Interviewer: What surface does this minibinder cover on its target, a Porphyromonas protein containing a type I restriction enzyme R protein N-terminal domain?

Target: MLNLPAYGAIIEEENGKKLIYDDIRRKRVALTPEEWVRQHFVHYLREHLGYPLASFALETRVAAAHTAQRTDTIIYGVGGKPWMVVEYKAAHLELTREMWQQICRYNLTYKAAHLVLTNGRQHMVCQIDYHTGQYEFLSSVPSFAALRAYHQSNNNE

Starting binder: MEELLKRLQEASFNLEARYDTRKIVFEDRRENGEPFGGGSSPEESEEILKEMQKEIEILQKIIKELEKEVEKEKKKEQ

Folding the sequences together gives this model.
């Protein structure tokens, strides 16, 4: 059972494989346990937390066909700056220390101020200020309005 | 006893995540020669990390001992 709002996900079967419709990429993608979590989390961001479609990084067709890494989500804000990175795990897996270490290191590339690791039941959410080295674990995923306000107050847009 | 173990495991996980976050960010800032603009100084950060690591090690030892006691209790009930 996910700790995310249920929604009317469109699931189809083709040649014995299940597919789920991805509203962001406007295509059907393979339904894996991780993809199930990703689709629910993206729906939560868009429909409940006010994240606009324009803030989502959309993969190009070539990179998407090639990589398992396409399970992450990057939210871009003003000036095309990465504001949040989300990493997904299948709901049956417990979140581990090693997983958190990996996403922290991955975010060194983007230095998004918000970092999320989720298996759809538990959400680890951390706000990081790379300028000061300060960080804070949050109790919930911020709304897009809160994200925007954070970046306005820190003058790092 | 199992409830206590779960609470300690959660506390350990949270402390470990805080340690790892601080360590990774601190190491990146040092490697890139970033000036310290606020928060803890580099020397303070190193001391905080050492203290956190010691506390994690103590907590992990306690958890390991408690795991053994929980397992013993389950065997007695069978």
């Amino acid at each position: 059972m996910l700790n995310l709002p249920a929604y009317g996900a469109i699931i189809e079967e083709e040649n014995g494989k299940k597919l789920i419709y991805d509203d962001i990429r406007r295509k059907r993608v393979a339904l894996t346990p991780e993809e199930w979590v990703r689709q629910h989390f993206v729906h939560y961001l868009r429909e409940h937390l006010g994240y606009p479609l324009a803030s989502f990084a959309l993969e190009t067709r070539v990179a998407a066909a090639h990589t398992a890494q396409r399970t992450d989500t990057i939210i871009y804000g003003v000036g095309g700056k990465p504001w949040m990175v989300v990493e997904y795990k299948a709901a049956h897996l417990e979140l581990t220390r090693e997983m958190w270490q990996q996403i922290c290191r991955y975010n060194l590339t983007y230095k998004a101020a918000h970092l999320v690791l989720t298996n759809g039941r538990q959400h680890m959410v951390c706000q990081i200020d790379y300028h000061t080295g300060q960080y804070e674990f949050l109790s919930s995923v911020p709304s897009f309005a809160a994200l925007r306000a954070y970046h306005q107050s820190n003058n790092n847009e | 006893m199992e409830e206590l173990l779960k609470r300690l495991q959660e506390a350990s996980f949270n402390l470990e995540a805080r340690y790892d976050t601080r360590k990774i960010v601190f190491e990146d800032r040092r490697e890139n020669g970033e000036p310290f603009g606020g928060g803890s100084s580099p020397e303070e950060s190193e001391e905080i990390l050492k203290e956190m690591q010691k506390e994690i090690e103590i907590l992990q030892k306690i958890i390991k001992e408690l795991e053994k006691e929980v397992e013993k209790e389950k065997k007695k009930e069978q």

Designer: Its first helix lies across a target helix, neighboring strands and their loops. The patch mixes hydrophobic residues, including Trp100, Ile128 and Tyr135, with charged Arg97 and Lys111. Every structure and binding effect here is a computer prediction, not a measurement.

Interviewer: Binder Asp20 pairs with target Arg97 and Gln101, while Asp28 touches target Leu108 and pairs with Lys111. With Asp20 to Pro and Asp28 to Phe, is predicted binding weaker?

Designer: Yes, far weaker, with no reliable placement. Both salt bridges become impossible and proline may disrupt the helix, but the effects can't be separated.

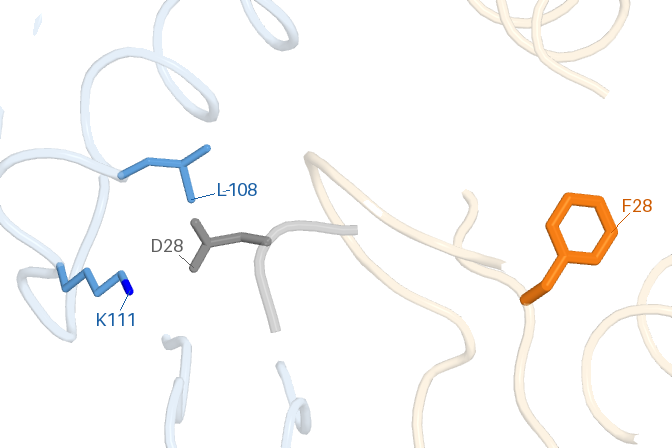
Asp28 to Phe, overlaid on the earlier pose near target Leu108 and Lys111, with the old side chain gray, the new orange and target residues blue. Only one of the repeated predictions is pictured each time, with dashes for its possible hydrogen bonds; only those that persist from model to model count as bonds in the text.

Interviewer: Would Asp28 to His alone, beside that same Lys111, raise or lower predicted binding?

Designer: Lower it, most likely. Histidine still touches target Leu108 but loses the salt bridge, suggesting the negative charge helps.

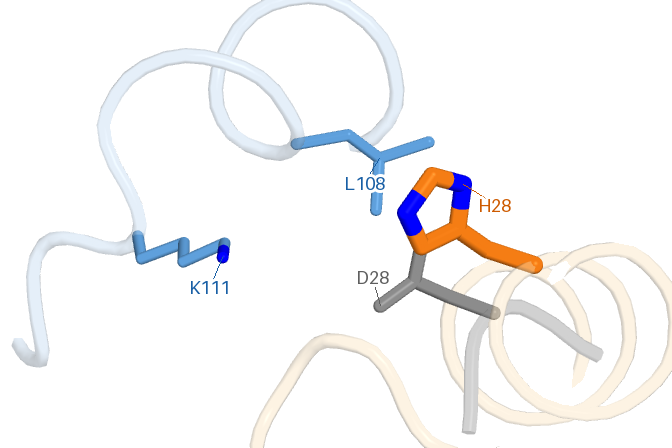
Asp28 to His near target Leu108 and Lys111.

Interviewer: Binder Thr21 hydrogen-bonds to target Trp100 and contacts Ile128 and Tyr135. Met52, on the second helix, grazes that tyrosine. Are Thr21 to Trp and Met52 to Trp expected to make a stronger or weaker binder?

Designer: Much weaker, by prediction, and the complex is uncertain. Tryptophan may overcrowd Thr21's site, though either substitution could be responsible.

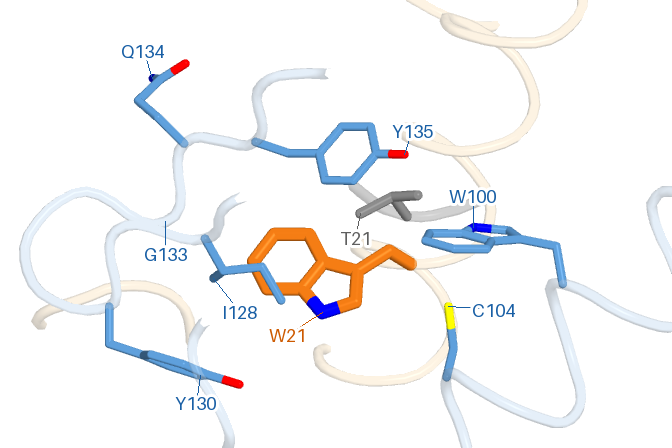
Thr21 to Trp among target Trp100, Ile128 and Tyr135.

Interviewer: Binder Arg18 lies against target Tyr135 and Phe137, with a backbone hydrogen bond to the tyrosine. Is the Arg18 to Leu variant predicted to bind less well?

Designer: Yes, far less well in the model, with no dependable pose. Arginine's long, polar-tipped chain probably suits those rings better than a short, branched one.

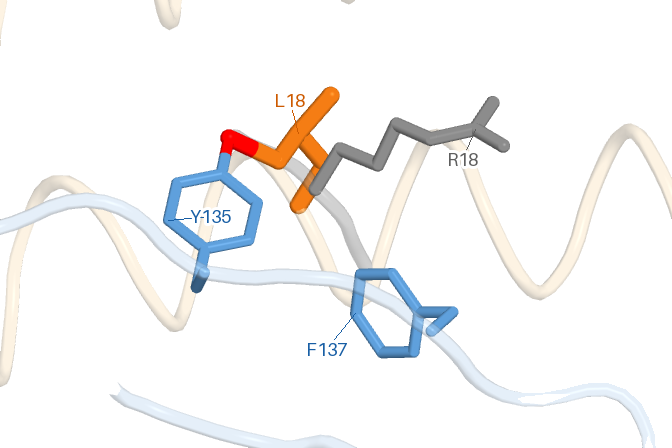
Arg18 to Leu beside target Tyr135 and Phe137.

Interviewer: Binder Phe13 rests on target Leu95, Thr96 and Met124. Would Phe13 to Met, with Asp28 to Ser at the Lys111 salt bridge, raise or lower modelled binding?

Designer: The prediction is lower. Methionine keeps all three contacts, while serine loses the bridge. That echoes the histidine result, without clearing methionine.

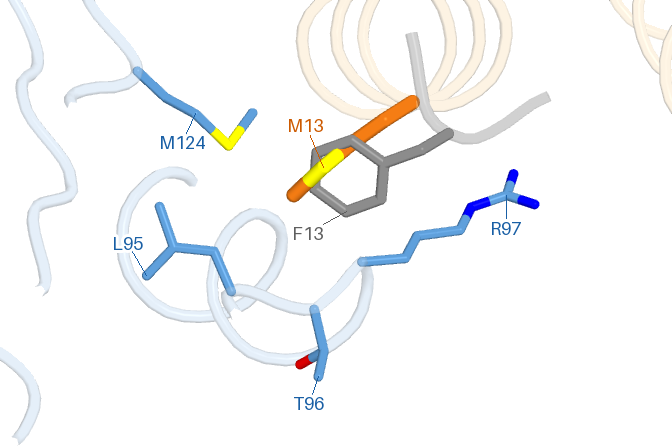
Phe13 to Met near target Leu95, Thr96 and Met124.

Interviewer: Binder Arg22 leans on target Tyr135, which Met52 only brushes. Is the prediction stronger or weaker with Arg22 to Lys and Met52 to Phe?

Designer: Weaker, as computed. Both new residues keep similar contacts, so the cause isn't evident.

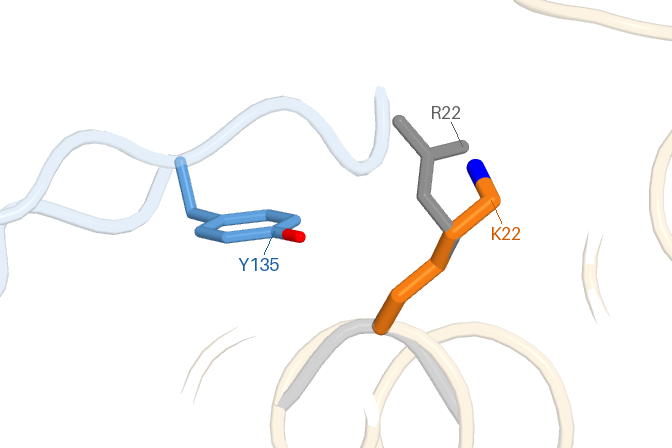
Arg22 to Lys beside target Tyr135.

Interviewer: Back at the target's Leu95 and Met124 patch, is the Phe13 to Ser variant expected to bind less well?

Designer: Yes, the model says so. Serine makes no lasting contact and is probably too small and polar to cover that patch.

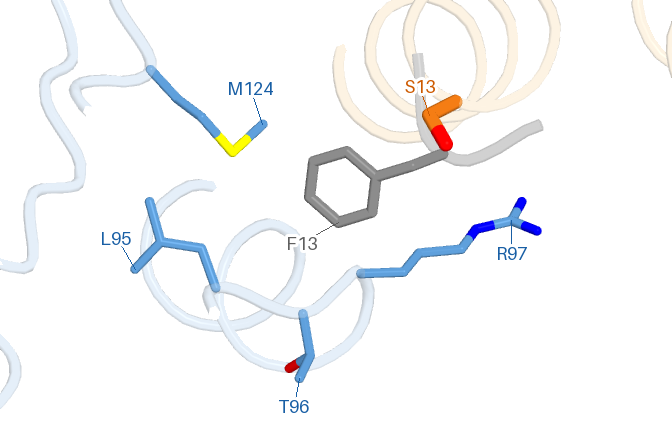
Phe13 to Ser near target Leu95, Thr96 and Met124.

Interviewer: Binder Asn32, late in the first helix, skims target Lys111. Would Asn32 to Trp raise or lower computed binding?

Designer: Neither; predicted binding is about the same. Tryptophan finds no steady partner, and the binder shifts, trading contacts with target Leu108 for others elsewhere. The substitution isn't kept.

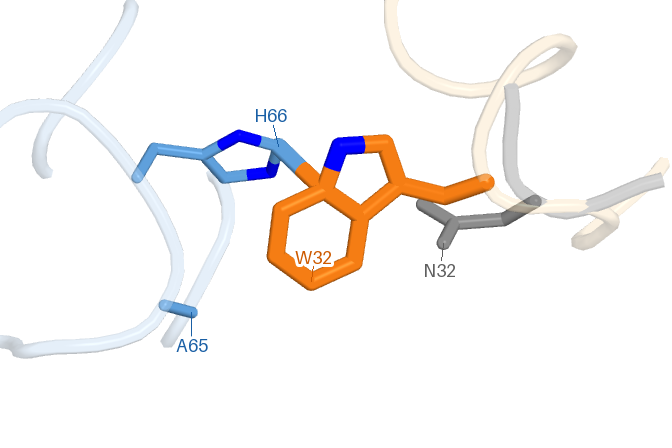
Asn32 to Trp near target Ala65 and His66, with the old binder overlaid on the new pose.

Interviewer: In the binder's loop, Gly37 grazes target His131 and Ser40 has no regular contact. Is modelled binding stronger or weaker with Gly37 to Thr and Ser40 to Pro?

Designer: Stronger, by prediction, so both carry forward in the best design so far. Threonine brushes target His131 and Thr132, and proline brushes Thr132. Such light contacts explain little; either substitution might help by stiffening the loop.

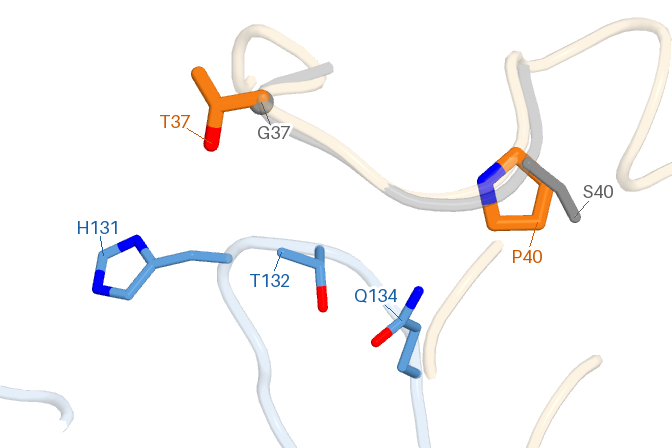
Gly37 to Thr and Ser40 to Pro near target His131, Thr132 and Gln134.

Interviewer: On that new design, does Thr21 to Leu, at the hydrogen bond to target Trp100, weaken predicted binding?

Designer: No, it does about as well in the model. Leucine loses that bond but adds target Cys104 to its Ile128 and Tyr135 contacts, perhaps an even trade. Threonine stays.

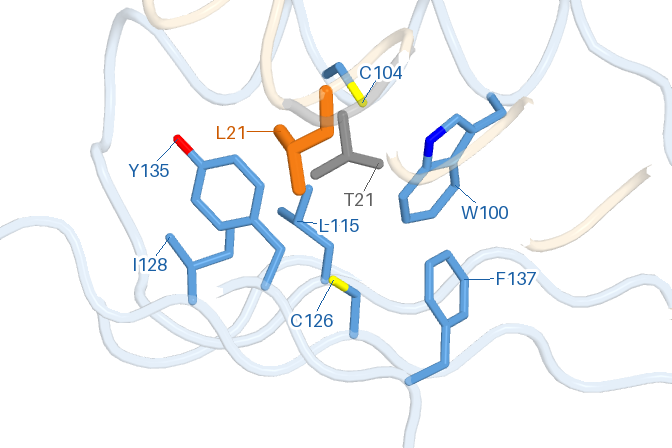
Thr21 to Leu among target Trp100, Cys104, Ile128 and Tyr135.

Interviewer: Would Phe13 to Leu, against target Leu95, Thr96 and Met124, raise or lower predicted binding?

Designer: Raise it, most likely, and it joins the best design so far. Leucine keeps those contacts and adds target Arg97, although binder Glu16 loses its salt bridge to that arginine. A compact hydrophobic group seems to fit better than the ring.

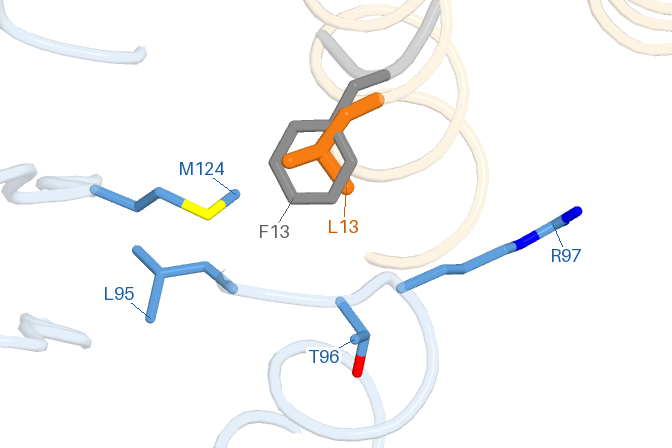
Phe13 to Leu near target Leu95, Thr96, Arg97 and Met124.

Interviewer: Binder Glu16 still touches target Arg97, and Thr21 still bonds to Trp100. Is computed binding stronger or weaker with Glu16 to Gln and Thr21 to Leu?

Designer: Weaker, as modelled. Glutamine hydrogen-bonds to Arg97 and Leu21 reaches target Cys104, but binder Leu13 loses most of its contacts. That loss may matter, though Leu21 was tolerated only in the earlier design, so neither substitution can be singled out.

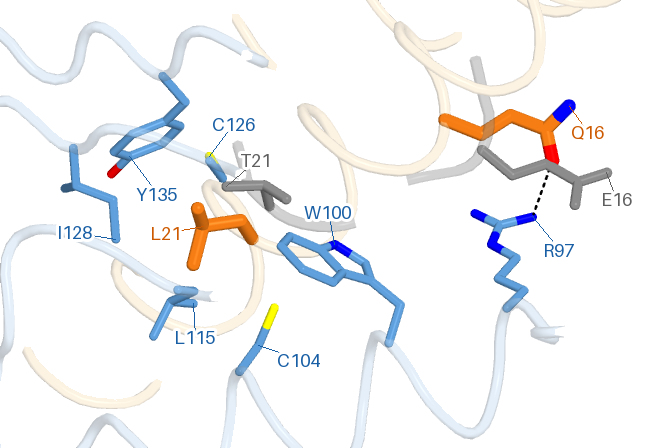
Thr21 to Leu and Glu16 to Gln near target Arg97, Trp100 and Ile128.

Interviewer: Is the Thr21 to Leu variant expected to bind less well when it also carries Met52 to Gln, at the fringe of target Tyr135?

Designer: Yes, predicted binding drops. Leucine sits as before, glutamine has no steady contact, and binder Arg29 lets go of target His131 and Thr132. Met52 might support the binder's fold, but it is never changed alone.

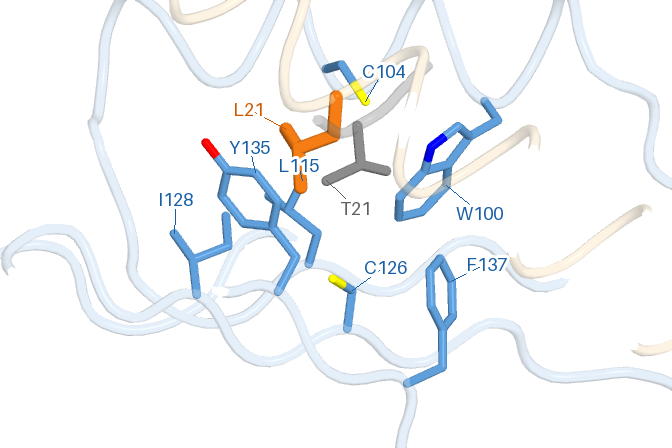
Thr21 to Leu near target Trp100, Cys104, Ile128 and Tyr135.

Interviewer: Binder Val25 touches target Tyr130, while Ile58 on the second helix makes no sustained contact. Would Val25 to Leu with Ile58 to Ala raise or lower modelled binding?

Designer: Neither; it would likely stay about level. Leucine also reaches target Ile128 and Gly133, and alanine stays clear. Binder Asp28 loses its salt bridge, perhaps offsetting the gains. Neither substitution is kept.

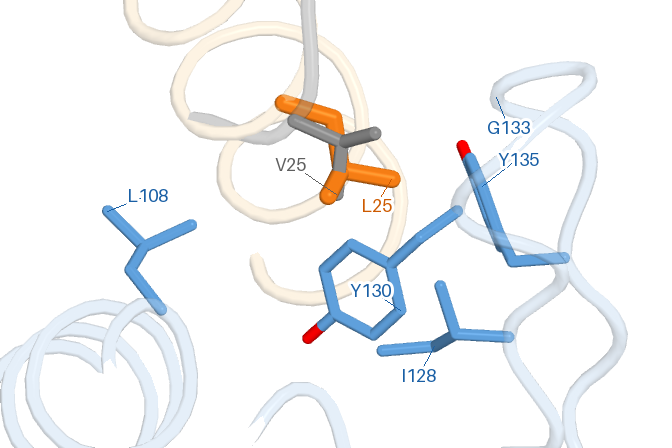
Val25 to Leu near target Ile128, Tyr130 and Gly133.

Interviewer: Binder Glu16 and Arg22 contact target Arg97 and Tyr135, respectively. Is expected binding stronger or weaker with Glu16 to Val and Arg22 to Val?

Designer: Much weaker, by prediction. Both valines keep those partners, but binder Arg18's backbone bond and Asp28's salt bridge disappear. Valine favors helices poorly, so the pair may unsettle the binding helix.

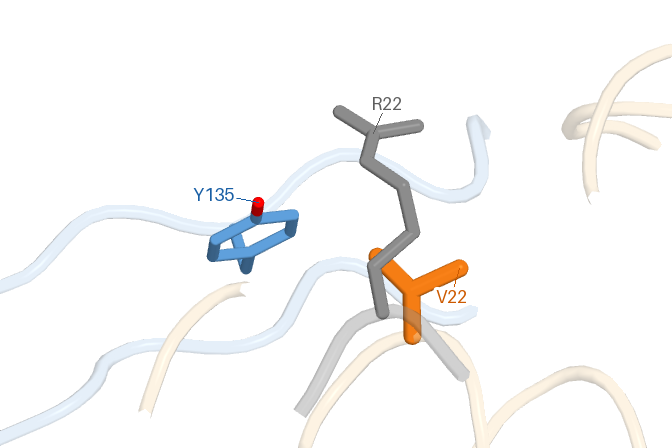
Arg22 to Val beside target Tyr135.

Interviewer: Binder Glu10 just reaches target Gln122, and Ser45 on the second helix has no stable contact. With Glu10 to Asn and Ser45 to His, is computed binding weaker?

Designer: No, it is predicted to be comparable. Asparagine still grazes Gln122 and histidine finds no partner, suggesting both positions are peripheral. Neither is carried forward.

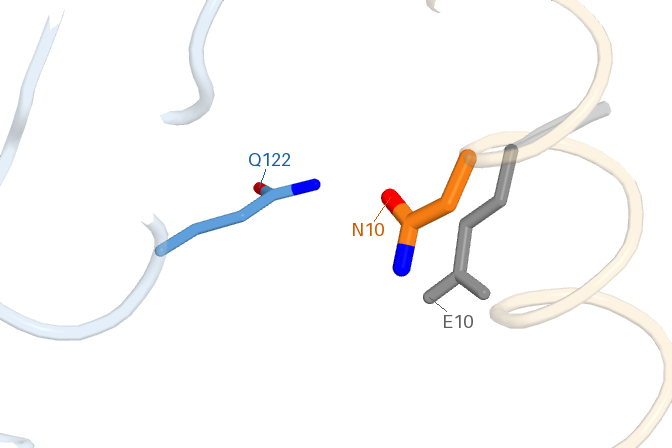
Glu10 to Asn near target Gln122.

Interviewer: Which design comes out best overall?

Designer: The one with Phe13 to Leu, Gly37 to Thr and Ser40 to Pro. It is predicted to bind better than the start, with a confidently modelled interface.

Final binder: MEELLKRLQEASLNLEARYDTRKIVFEDRRENGEPFTGGPSPEESEEILKEMQKEIEILQKIIKELEKEVEKEKKKEQ

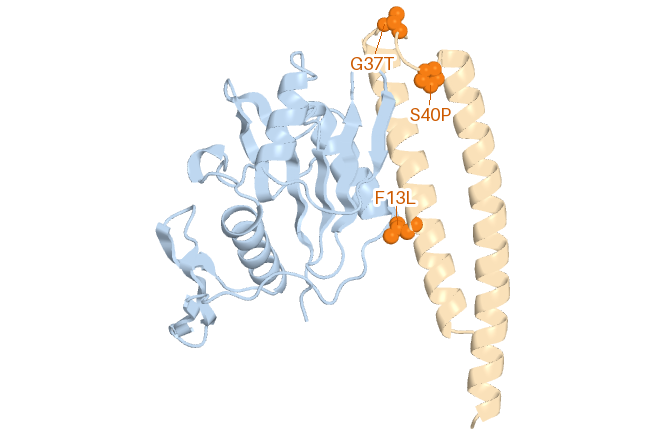
The final complex, with the target pale blue, the binder pale orange and side chains that differ from the start as orange spheres.

Interviewer: What does this target want from a binder?

Designer: The predictions favor one helix carrying the interface. Position 13 wants a hydrophobic side chain, preferably leucine, against target Leu95 and Met124. Arg18 suits target Tyr135 and Phe137, with small Ala17 packed alongside. Acidic residues at 20 and 28 complement target Arg97 and Lys111, though only 28 is changed alone. Position 21 takes threonine or, in one setting, leucine. Binder Ile24 and Val25 cover target Leu108 and Tyr130, while Arg29 bonds to the target's loop backbone, near the favored Thr37 and Pro40 pair.

Avoid serine at 13, leucine at 18 and histidine at 28. Evidence from paired substitutions also cautions against proline at 20, tryptophan at 21, and replacing Glu16, Arg22 or Met52.